The target is a bacterial CRP-like cAMP-activated global transcriptional regulator.

Target sequence: MSLVKLRKGQSLFKEGDDGDHLYVIASGKVKLGTKSPDGRENLLMILGPGDMFGELSLFDSGPRTATATAVTDSKLLSLGQNKVIPWVREHPEVSLQLLSRLASRLRRTNEVVGDLVFSDVPGRVAKALIDLGVKFGEQKPEGLHVSHDLTQEELAQLVGASRETVNKALADFAQRGWIRLGASSGSSATPIALRACFPDSPQI

Starting nanobody, numbered sequentially along the chain: QVQLQESGGGLVQAGGSLRLSCVASGRISNPLFMVWFRQAPGKERKFVAAIVLGLTAAAESVKGRFTISRDNAKNTVHLQMNSLKPEDTAVYYCHSSFDFLQVSYWGKGTQVTVSS

All structures and outcomes here are computed predictions, not laboratory measurements.

## Variant 1

What does Q102E do at a CDR3 position with no steady target contact?

Predicted affinity is essentially unchanged. The glutamate finds no lasting partner either, which probably explains why its charge matters little.

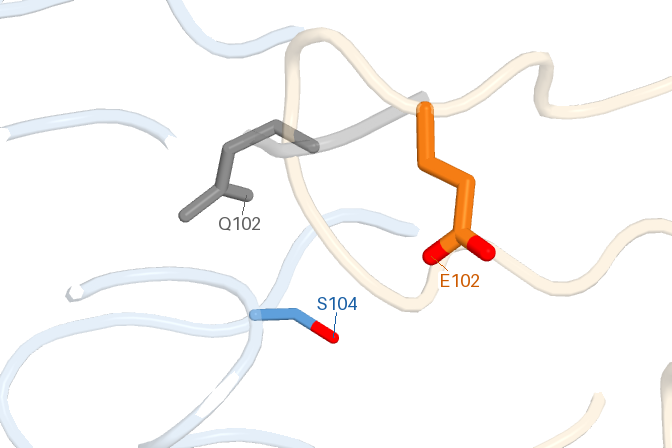
Q102E near target S104, with the old binder laid onto the new pose (old side chain gray, new one orange, target residues blue). Dashes in these pictures mark polar contacts in a single prediction; the text follows the consensus of the predictions, so the two can differ.

## Variant 2

In CDR2, A57 rests against target M1. How does the much bulkier A57W fare?

It ranks about level with the start. Tryptophan reaches target M1, S2, L3 and L77, so there seems to be room, but the extra contact brings no advantage.

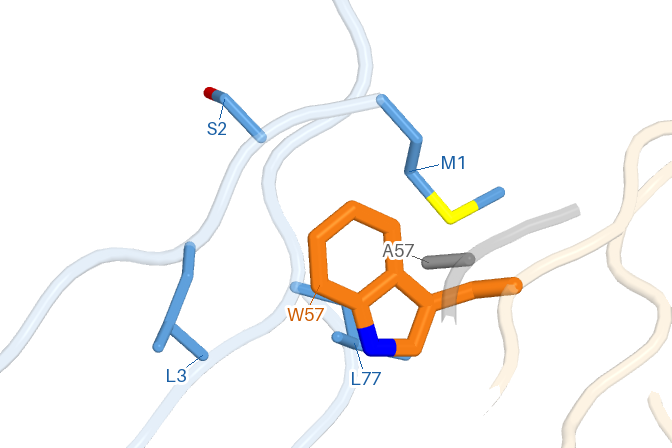
A57W with target M1, S2, L3 and L77.

## Variant 3

What if A57N puts a polar group beside target M1 instead?

The substitution is predicted to be harmless, without helping. Asparagine hydrogen-bonds to the backbone of target M1 and touches L77. The position appears tolerant, and alanine stays.

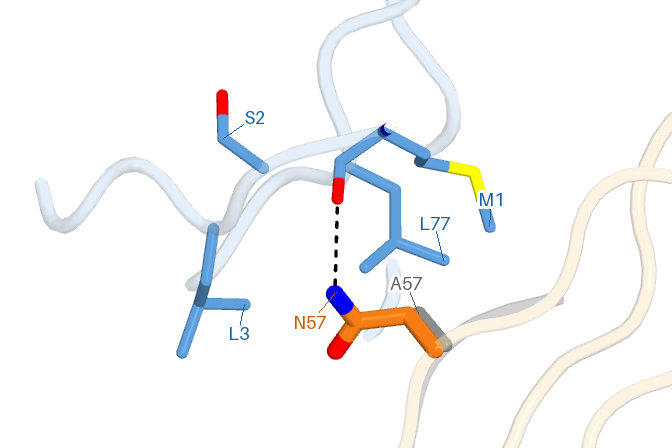
A57N with target M1, S2, L3 and L77.

## Variant 4

What comes of S29R+L32G+A57D+Q102N? Binder L32, in CDR1, lies against target V94, Q97 and L98, and A57 against M1, while S29 and Q102 have no steady partners.

The variant ranks lower, and its placement on the target is too uncertain to read contacts from. Losing the leucine's packing is a plausible cause, though no substitution is isolated.

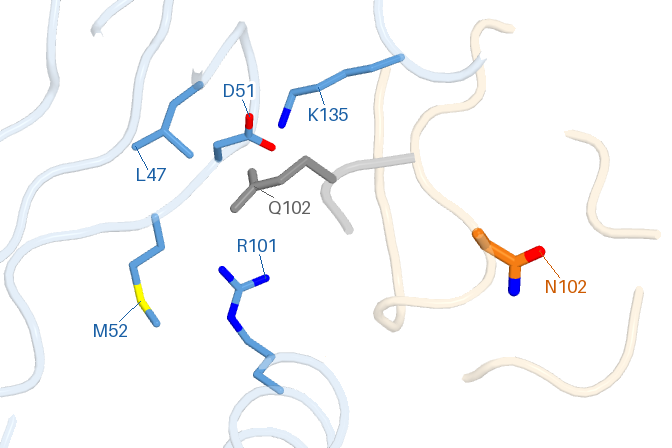
Q102N near target L47, D51, M52, R101 and K135, with the variant laid onto the earlier design's pose.

## Variant 5

The CDR1 ring of F33 meets target M52 and R101. What happens when F33T removes it?

Predicted affinity rises, making this the running best. Threonine touches target V24, and binder L32 now reaches R101, although binder V52 and L53 stop packing against L79 and W87, respectively. A smaller side chain may let the loop settle more comfortably.

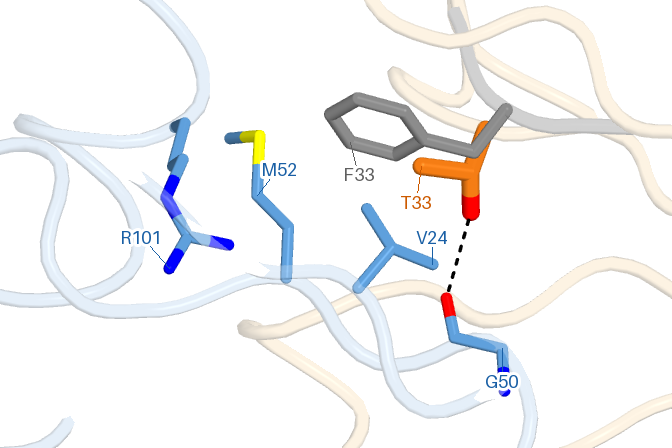
F33T with target V24, G50, M52 and R101.

## Variant 6

How does L55E change things in CDR2, where the leucine touches target L79 and W87?

It ranks higher and is carried forward. Glutamate lies against target M1, L79 and K83, and its negative charge probably suits the lysine. Binder T33 gains contact with target M52, and L53 trades its hydrogen bond to W87 for packing. Binder S29 gains a backbone hydrogen bond to target Q97, while S97 loses its bond to D51.

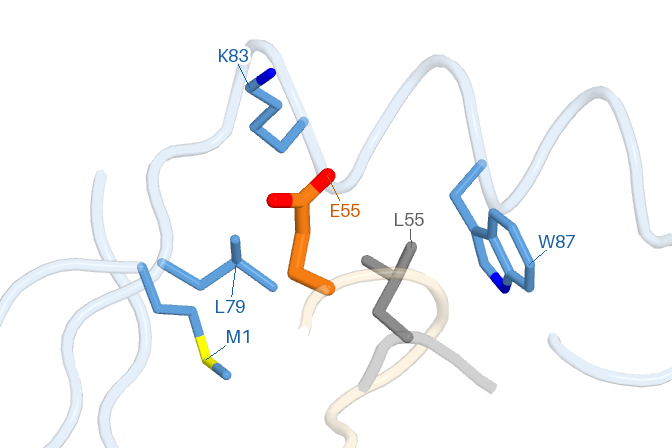
L55E with target M1, L79, K83 and W87.

## Variant 7

N30 in CDR1 holds target Q97 through a backbone hydrogen bond. What follows from N30I?

Predicted affinity increases, and I30 joins the running best. The backbone bond survives, and isoleucine adds packing against target E93 and V94, likely giving this helix a better nonpolar partner. Meanwhile, binder L32 lets go of Q97 and L98, S29 loses its backbone bond, and L101 reaches target R105.

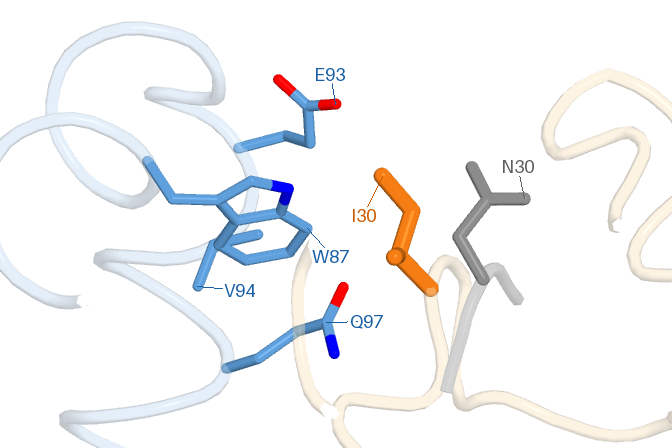
N30I with target W87, E93, V94 and Q97.

## Variant 8

What is the effect of L53D+S97R+L101G+S104D? Binder L53 sits among target L79, V84 and W87. In CDR3, L101 meets target R105, while S97 and S104 only graze M52 and D51.

Predicted affinity falls steeply, and no reliable binding arrangement emerges. Forcing aspartate into a hydrophobic patch is a likely cost, but the other three substitutions may contribute.

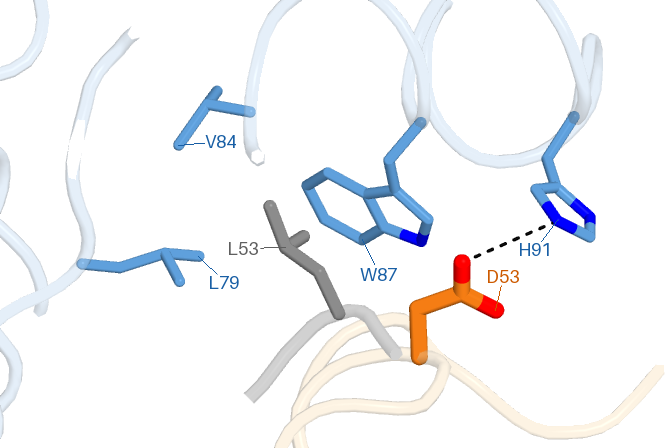
L53D with target L79, V84, W87 and H91.

## Variant 9

Where does V52Q+E55S+L101V+Q102K lead? In CDR2, V52 touches target M1, V24 and L79, and E55 touches M1, L79 and K83. In CDR3, L101 meets target R105 and Q102 brushes K135.

The variant ranks far lower, and the binder shifts. Its Q52 lies against target M1, L22 and L79, S55 and V101 make only faint contact, and K102 has no steady partner. Binder I30 also loses target V94. A polar amide among hydrophobic residues and the thinner packing may both hurt, despite a few new contacts elsewhere.

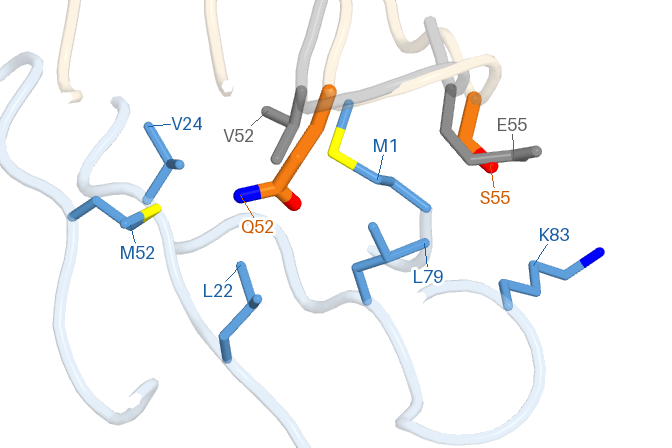
V52Q+E55S with target M1, L22, V24, M52, L79 and K83.

## Variant 10

What about V52L, which lengthens the side chain facing target M1, V24 and L79?

It is predicted to be harmful, so valine stays. Leucine keeps M1 and V24 but exchanges L79 for L77. Both side chains are hydrophobic, so shape may matter, though the contacts give no clear explanation.

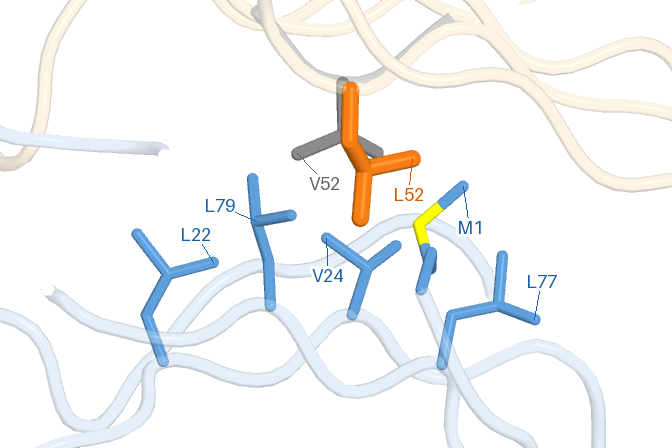
V52L with target M1, L22, V24, L77 and L79.

## Variant 11

Binder I30 leans on target E93 and V94, with a backbone bond to Q97. How does the design respond to I30D?

Predicted affinity decreases. Aspartate loses those contacts and sits close to the negative E93. Repulsion and lost packing are the likely reasons, consistent with isoleucine's earlier advantage over asparagine.

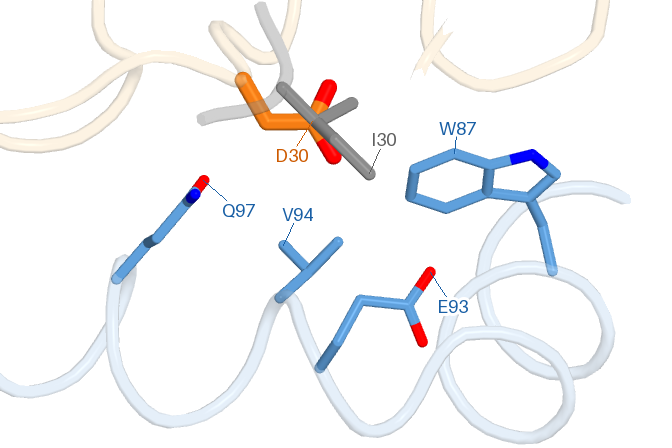
I30D with target W87, E93, V94 and Q97.

## Variant 12

What does Q102D do, now that the glutamine brushes target K135?

The ranking hardly moves, and Q102 is retained. Aspartate only skims target M45, L47, R108 and K135, apparently too loosely to profit from the positive charges.

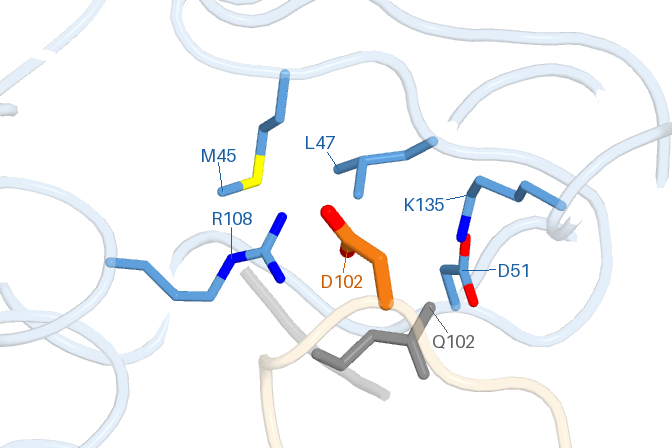
Q102D with target M45, L47, D51, R108 and K135.

## Variant 13

In the running best, S29 of CDR1 hydrogen-bonds to target Q97. What happens with S29P?

Predicted affinity holds about steady, and serine stays. Proline rests against the same glutamine, so packing may compensate for the missing bond.

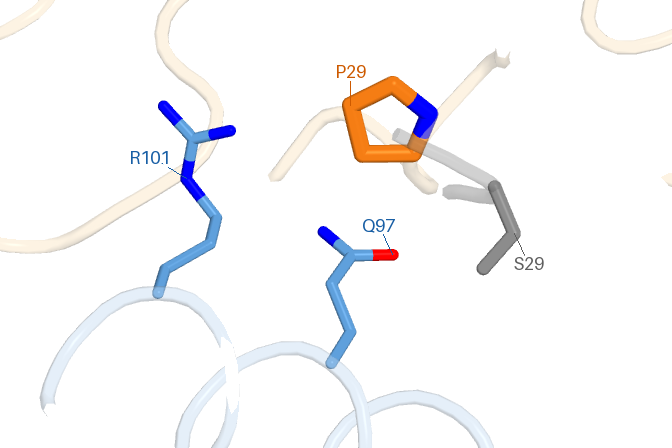
S29P with target Q97 and R101.

## Variant 14

How does V52L+L53F+D99S+S104G compare? Binder V52 touches target M1, V24 and L79, and L53 touches L79, V84 and W87. In CDR3, D99 meets target R101 and S104 grazes D51.

It ranks higher, and all four substitutions are kept. Binder F53 retains the leucine's partners and adds target L22, M52 and V88. L52 again exchanges L79 for L77, while S99 and G104 keep their predecessors' contacts. Binder R70 gains target W87, and H95 bonds to the backbone of G50.

The aromatic ring may fill the hydrophobic patch more completely, but it is never tested alone. Since V52L by itself ranks lower, its companions probably outweigh its cost or alter its fit.

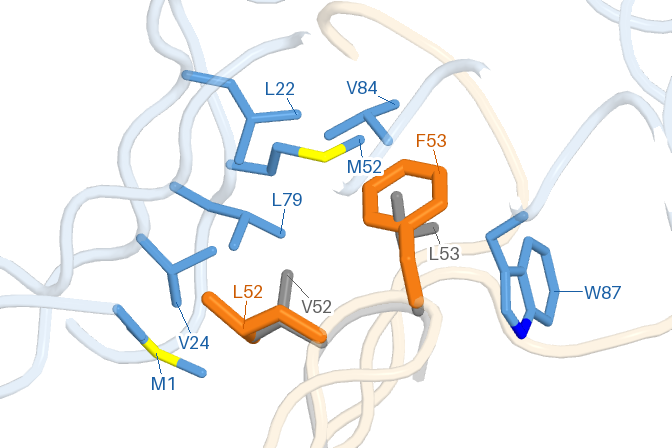
V52L+L53F with target M1, L22, V24, M52, L79, V84 and W87.

## Variant 15

Binder L101 now touches target L56 and makes backbone hydrogen bonds to target E55 and R105. What does L101K bring?

Predicted affinity falls, so leucine remains. Lysine has no steady contact, and binder F98 loses its backbone bond to target Q97, although I30 gains W87 and H91. The leucine probably anchors CDR3 in a way that a positive side chain near R105 cannot.

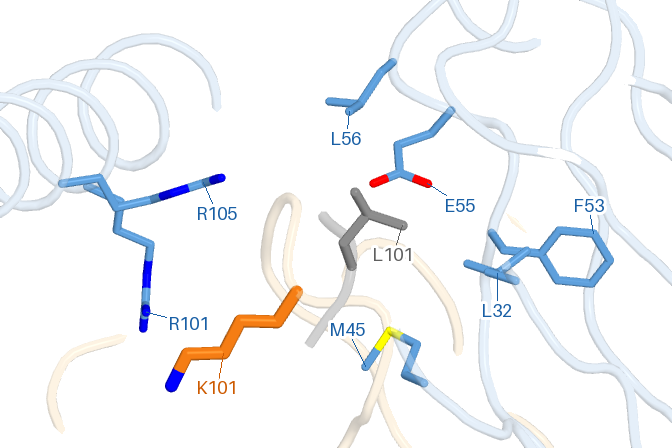
L101K with target L32, M45, F53, E55, L56, R101 and R105.

## The resulting design

Which design ranks highest overall?

Variant 14 does, far above the start, carrying N30I+F33T+V52L+L53F+L55E+D99S+S104G. Its interface is predicted with confidence.

Final sequence: QVQLQESGGGLVQAGGSLRLSCVASGRISIPLTMVWFRQAPGKERKFVAAILFGETAAAESVKGRFTISRDNAKNTVHLQMNSLKPEDTAVYYCHSSFSFLQVGYWGKGTQVTVSS

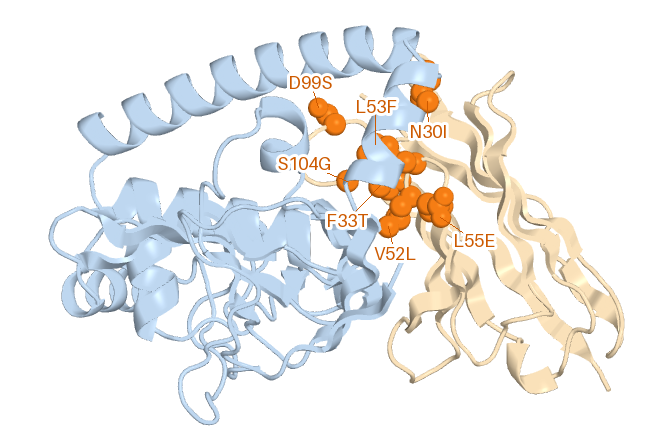
The whole final complex, with the target pale blue, the binder pale orange and side chains that differ from the start as orange spheres.

## Lessons for design

What does this target want from a binder?

The predictions favor hydrophobic side chains in all three loops: isoleucine at 30 against target E93 and V94, a large nonpolar residue at 53 in the patch around L79, V84 and W87, and leucine at 101 against L56. They also prefer threonine to phenylalanine at binder position 33, and glutamate to leucine at 55, beside target K83. Position 52 faces nonpolar residues, but leucine there comes out ahead only alongside other substitutions.

Binder F100 lies against target M52, E55, F59 and L98, while framework F37 and F47 cover P49, G50, A26 and L77, though none of the three is varied. Single substitutions at binder positions 29, 57 and 102 make little difference.

The predictions argue against a negative charge at 30 and lysine at 101. Less certainly, because the evidence comes from combined substitutions, they also disfavor glycine at 32 and polar or charged side chains at 52 and 53.